# Fitting a minibinder to 5-carboxymethyl-2-hydroxymuconate isomerase

This site on the Duganella enzyme 5-carboxymethyl-2-hydroxymuconate isomerase posed a mixed chemical problem. Its helices and loops placed leucine, phenylalanine and methionine beside arginine and aspartate, so a binder had to cover nonpolar surface while leaving nearby charges paired or solvated.

Target sequence: MPHLVIEVTRELLPQPGGAKSLLPVLGDIHSEFSHLGFARLEDMKSRVVVQDAALAGGDEEAQFIVATLTTTQDRPHTMQRAMADLIRSRLHQFIESQQLASSWQCCVFFRHVGTEGYIKSQSR

Starting 93-residue minibinder: DDITFLIFRLKHKKTGKEVLIVIEADEDKKKVDVDMWDIDKGIELDLDDSFDYPDDPDEFYDKIADIFGDDYDIIRFQRISDKGNAYIIRVNN

All structures and binding effects were computed, and none was tested experimentally. Each trial made substitutions in the reference, the best binder up to that point. Residues belong to the binder unless marked as the target's.

## Trial 1

L20I+V34A+R76V changed residues touching target F38 and M79, T78 (marginally) and H35, respectively. Predicted binding was stronger, and the variant became the reference. I20 lay against target G37 and F38, while V76 retained target H35. Compact branched side chains may have suited these strands, though no substitution was isolated.

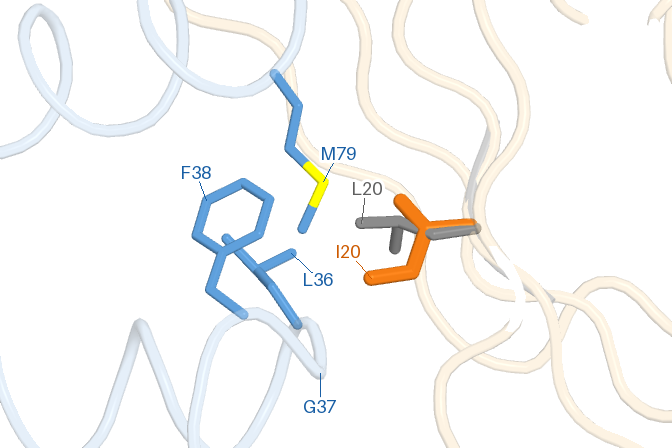
L20I near target G37, F38 and M79, with the old side chain gray, the new orange and target residues blue. In every panel, a dashed line is a polar contact in that particular model; some don't hold up in repeat predictions, and the text doesn't count them.

## Trial 2

In L10M+Q78M+D82T, L10 had no steady partner, Q78 touched target L36, and D82 paired with target R88 near target D85. Predicted affinity rose, and all three were carried forward. M78 spanned target L36 and L86, and the T82 backbone hydrogen-bonded to target R88. Better nonpolar coverage and less charge repulsion were both plausible causes.

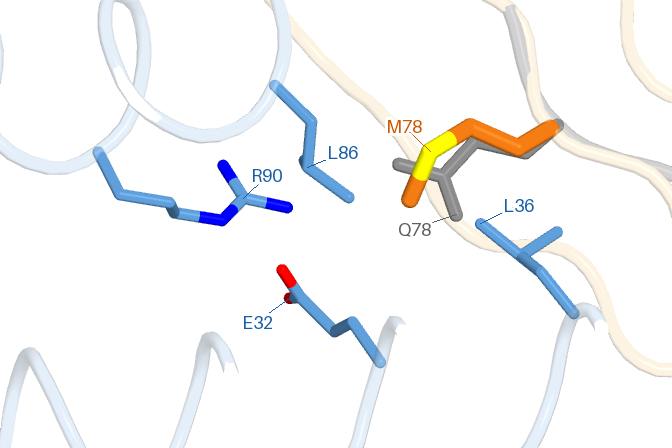
Q78M beside target L36 and L86.

## Trial 3

F5G+I7L+E44D altered the ring against target R81, A82 and D85, the isoleucine against target L36, F38 and A82, and the glutamate against target P76. The variant greatly underperformed in silico. The pose shifted, with G5 and D44 largely disengaged. Removing the ring probably cost support along the target helix.

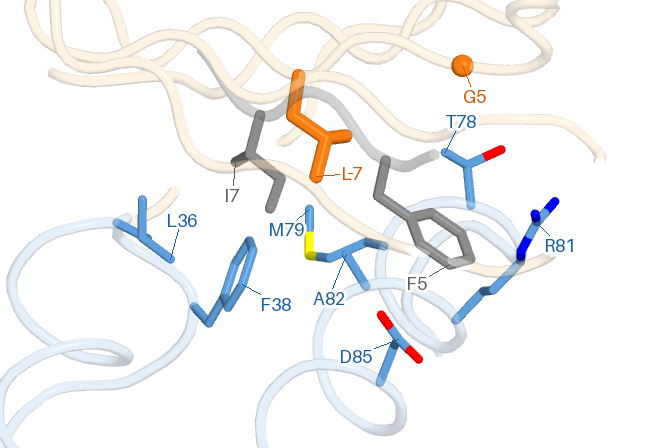
I7L and F5G near target L36, F38, R81 and D85.

## Trial 4

I7L+V22I+G84L revisited I7, together with V22, which touched target T78 and M79, and the peripheral G84. Predicted binding was essentially unchanged, so the reference stayed. L7 kept only target L36, while I22 preserved valine's partners. New contacts with target L36 elsewhere may have offset the losses.

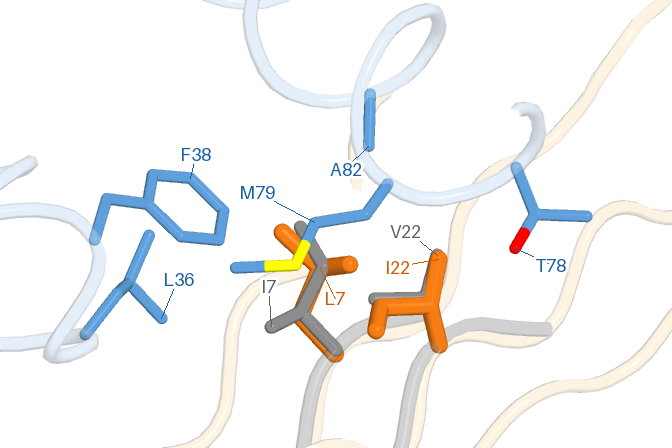
I7L and V22I near target L36, F38, T78 and M79.

## Trial 5

E24M+I80F+R90F replaced a salt bridge to target R81, an isoleucine against target D85 and L86, and a hydrogen bond to target H35. Predicted affinity held about level, and nothing was kept. M24 touched target T78 and R81, F80 added target A82, and F90 had no steady partner. Extra packing perhaps balanced the lost polar bonds.

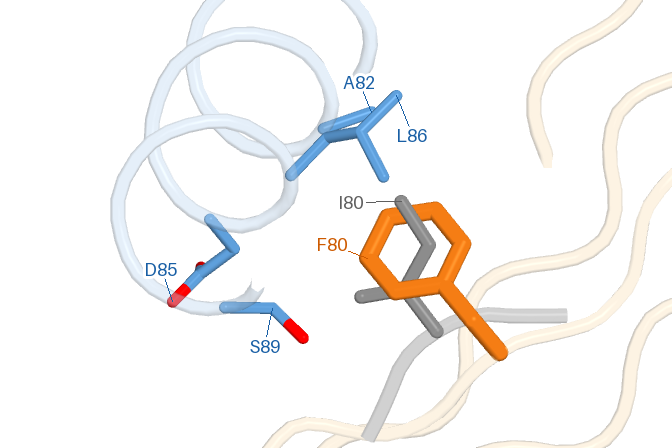
I80F beside target A82, D85 and L86.

## Trial 6

F5Y+E24M+R90F repeated two of those substitutions and added a hydroxyl to the ring facing target R81, A82 and D85. This was predicted to improve binding and became the reference. Y5 kept its packing and hydrogen-bonded to target R81 and D85; M24 met target T78 and R81, and F90 target H35. Tyrosine seemed the likely contributor, although trial 5 also differed at position 80.

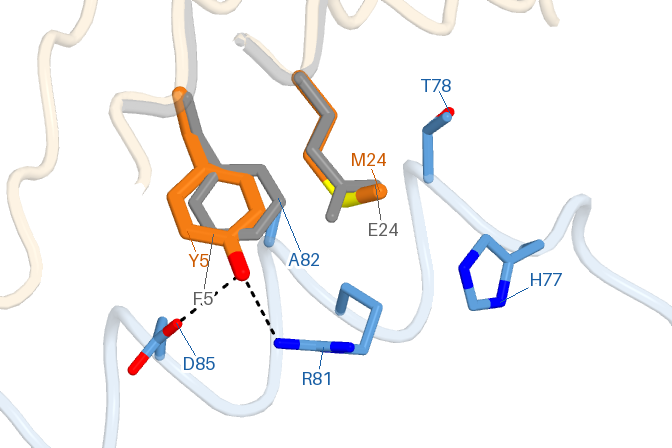
F5Y and E24M near target T78, R81 and D85.

## Trial 7

V22Y+V76Y+Y87E enlarged the valines facing target T78, M79 and H35, and changed a tyrosine grazing target R90. Predicted affinity fell sharply. Y22 hydrogen-bonded to the target L36 backbone, but I7 lost target F38 and A82, suggesting that the added bulk displaced a neighbor.

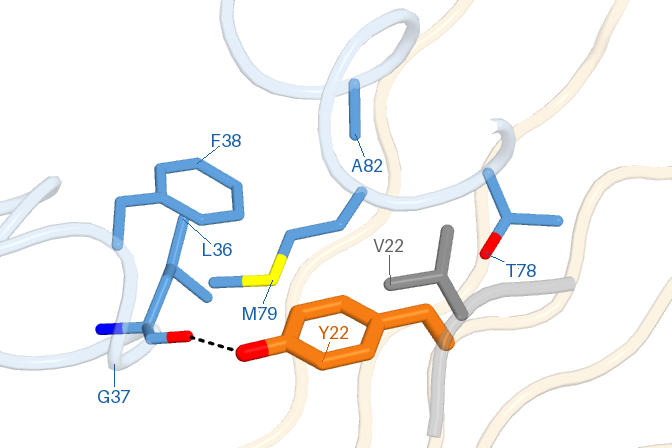
V22Y among target L36, F38 and M79.

## Trial 8

I7N+E44V+I80L changed contacts with target L36, F38 and A82 (I7), P76 (E44), and D85 and L86 (I80). Predicted binding was far weaker. The complex could not be modeled reliably, leaving new contacts unknown. Burying a polar amide in a nonpolar patch was one possible cause.

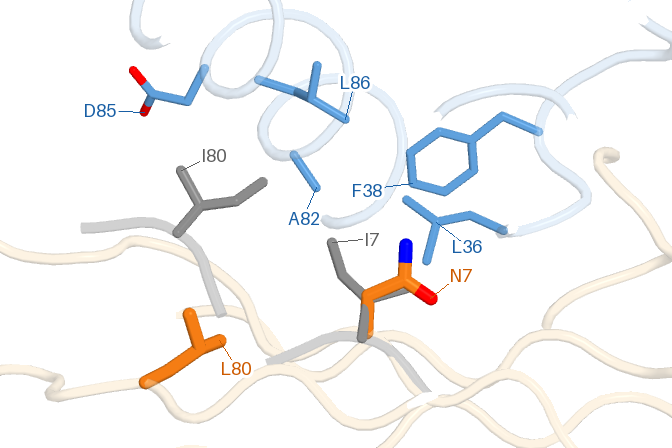
I7N and I80L laid onto the earlier pose, near target L36, F38 and L86.

## Trial 9

M24F+V76I+Y87F involved M24 against target T78 and R81, V76 against target H35, and the peripheral Y87. The set was expected to reduce affinity substantially. F24 retained only target R81, and Y5 lost its hydrogen bond to target D85. A rigid ring may have fitted beside Y5 less well than flexible methionine.

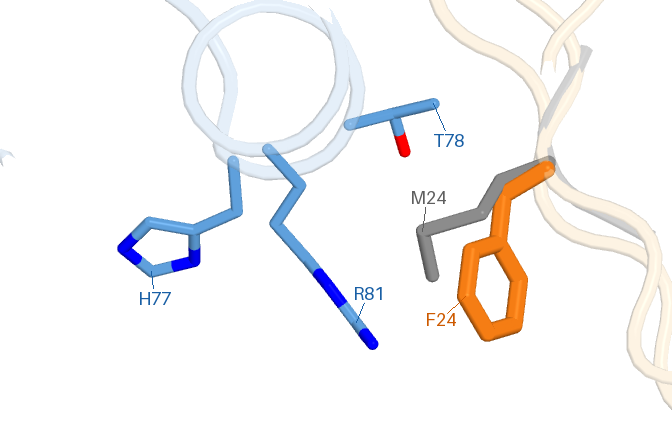
M24F beside target T78 and R81.

## Trial 10

Y5E+E44L+A86S replaced the tyrosine bonded to target R81 and D85, the glutamate at target P76, and an alanine whose backbone bonded to target R90. Predicted affinity fell steeply. E5 formed a salt bridge with target R81, but the pose moved and I7 left target L36 and A82. The charge pair apparently could not replace the ring's packing.

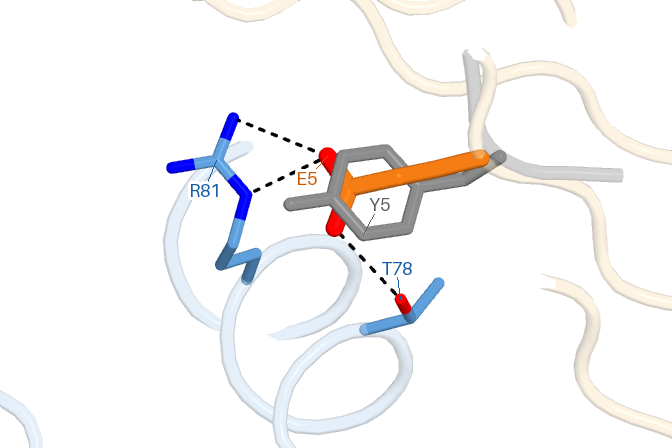
Y5E near target T78 and R81, with the old binder laid onto the new pose.

## Trial 11

Before R9K+E44R+V76E, R9 hydrogen-bonded to the backbone of target S34 and H35, while E44 and V76 touched target P76 and H35. The variant underperformed badly in silico. K9 lost the bond to target S34, plausibly because lysine cannot span acceptors as arginine does. The other charge changes may also have mattered.

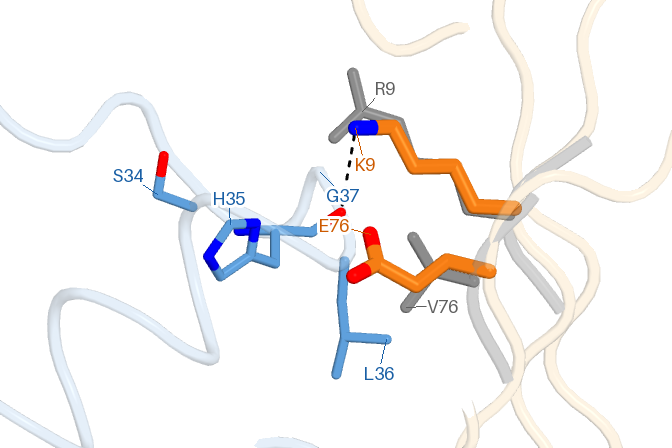
R9K and V76E near target S34, H35 and L36.

## Trial 12

V22A+N85L+Y87W trimmed the valine against target T78 and M79 and changed two residues with little contact. Predicted binding was weaker. A22 kept both partners, perhaps filling the space less fully, and Y5 lost its hydrogen bond to target D85.

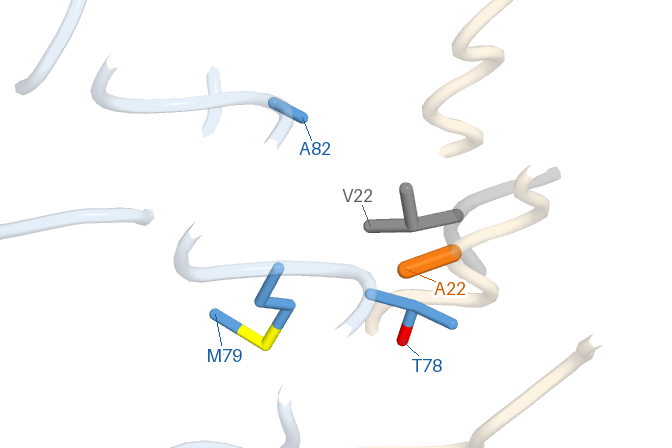
V22A beside target T78, M79 and A82.

## Trial 13

D35E+Y87F+I88V lengthened the aspartate hydrogen-bonded to target T78, altered the peripheral Y87, and shortened the isoleucine at target L36. This was predicted to impair binding severely. E35 added bonds to the backbone of target T78 and M79, but V88 left target L36 and M24 left target T78. Lost packing may have outweighed the new bonds.

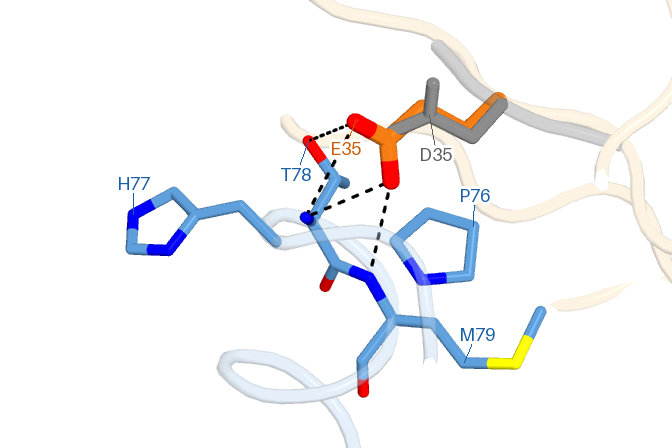
D35E near target P76, T78 and M79.

## Trial 14

V22S+D35S+I39M changed two residues flanking target T78 and a loop residue touching target G37. Predicted affinity fell. Both serines hydrogen-bonded to target T78 and M39 kept target G37, but I20 lost target F38 and Y5 its bond to target D85. Small polar groups probably covered this surface less well.

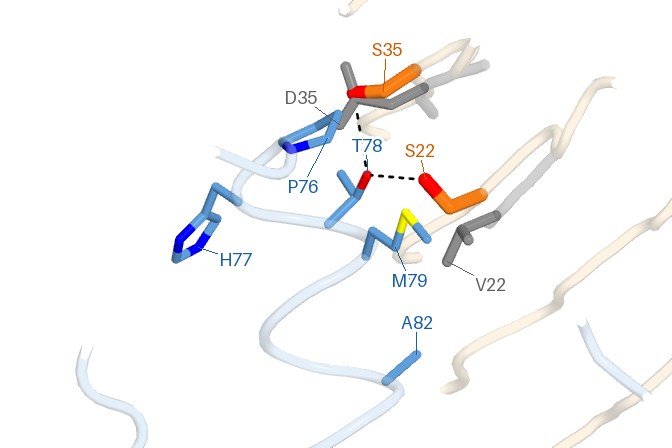
V22S and D35S near target P76, T78 and M79.

## Trial 15

E44Q+M78I+G84V affected the contact with target P76, the methionine spanning target L36 and L86, and a glycine grazing target S89. Modeled binding was much weaker. I78 missed target L86, and I7 and I88 lost target L36, suggesting that methionine's unbranched reach mattered.

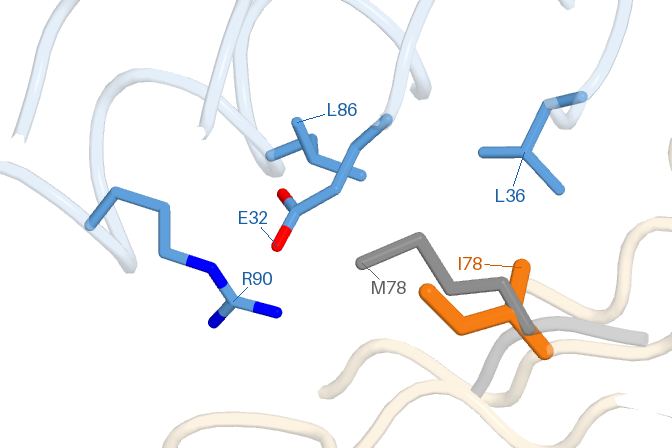
M78I beside target L36 and L86.

## Trial 16

Y5V+I39N+S81T replaced the partners of target R81 and D85, G37, and R88, respectively. A large reduction in affinity was expected. T81 preserved the backbone bond to target R88, but V5 lacked tyrosine's hydrogen bonds and N39 made only faint contact. Either loss could have contributed.

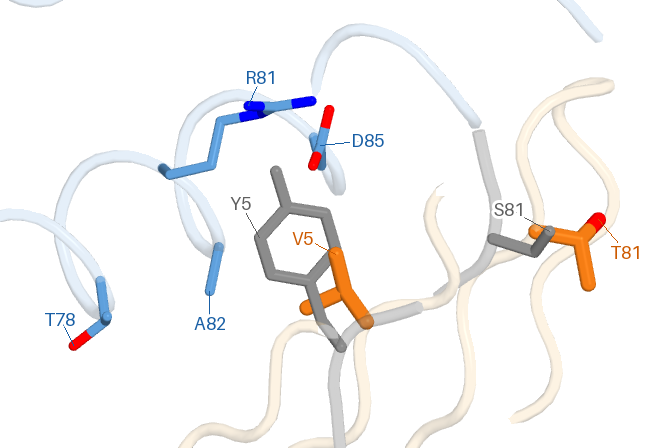
Y5V and S81T with target R81, A82 and D85.

## Trial 17

I7P+D33Q+A34H changed the isoleucine against target L36, F38 and A82 and two residues skimming target T78. The variant underperformed in silico. P7 lost target L36, and neither Q33 nor H34 made steady contact. Proline, lacking a backbone NH, may also have disturbed its strand.

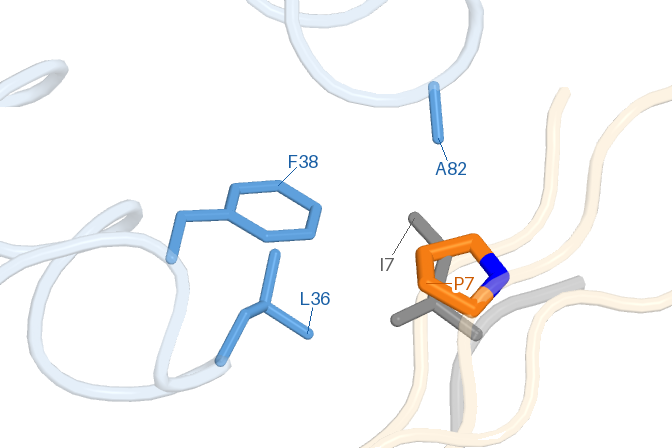
I7P among target L36, F38 and A82.

## Trial 18

In A34G+D35F+F90D, A34 had grazed target T78, D35 had hydrogen-bonded to it, and F90 had touched target H35. Predicted affinity dropped greatly. F35 lay against target P76, T78 and M79 without that bond, and G34 and D90 disengaged. Lost contacts or a glycine-loosened strand might have been responsible.

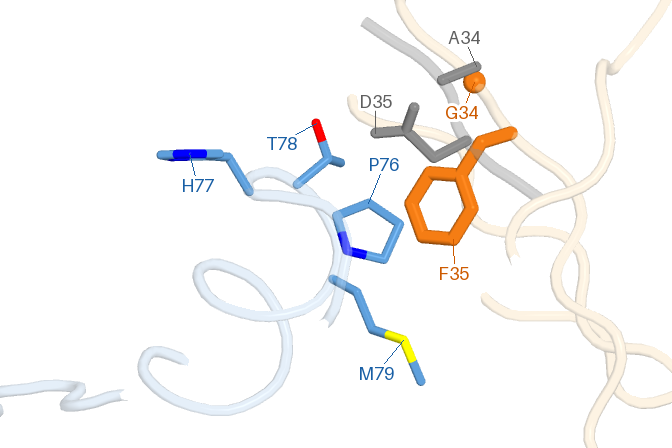
D35F and A34G near target P76, T78 and M79.

## Trial 19

M24E+W37Y+I80E changed the methionine at target T78 and R81, the tryptophan covering target Q73 through P76 and M79, and the isoleucine at target D85 and L86. Predicted binding was far weaker. E24 and E80 formed salt bridges with target R81 and R90, but Y37 covered less of the loop and Y5 lost its hydrogen bonds. E80 may also have been repelled by nearby target D85.

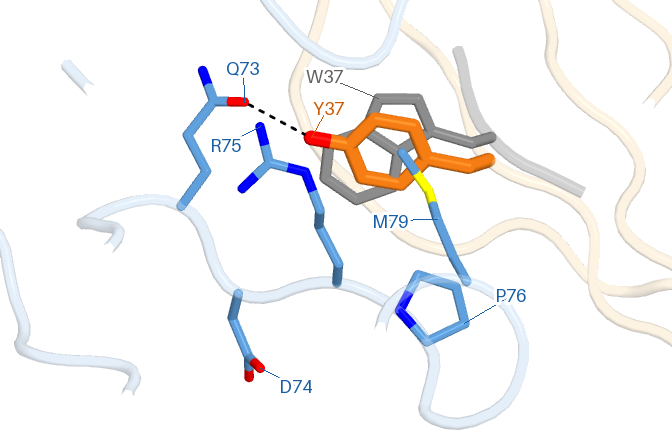
W37Y beside target Q73, R75, P76 and M79.

## What this target wants from a binder

The best design came from trial 6 and carried F5Y+L10M+L20I+E24M+V34A+R76V+Q78M+D82T+R90F. Its interface was modeled confidently, with predicted binding far stronger than at the start.

Final sequence: DDITYLIFRMKHKKTGKEVIIVIMADEDKKKVDADMWDIDKGIELDLDDSFDYPDDPDEFYDKIADIFGDDYDIIVFMRISTKGNAYIIFVNN

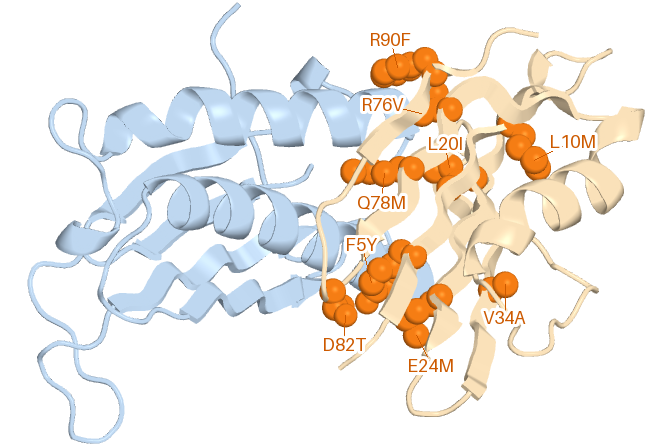
The final complex, with the target pale blue, the binder pale orange and side chains differing from the start as orange spheres.

Because substitutions came in groups, preferences at single positions remained inferences. The predictions favored a nonpolar center of moderate size: I7, I20 and V22 against target L36, F38 and M79, with a long M78 and a nonpolar I80 reaching target L86. Around it, they favored residues combining packing with hydrogen bonds: Y5 at target R81 and D85, R9 at the backbone of target S34 and H35, and the short D35 at target T78. The broad W37 ring covered the target loop, while V76 and F90 met target H35.

The predictions disfavored sets that removed the ring at position 5, put asparagine or proline at 7, shrank or greatly enlarged 22, or placed an acid near target D85. New salt bridges and hydrogen bonds did not rescue variants that also disturbed the surrounding packing.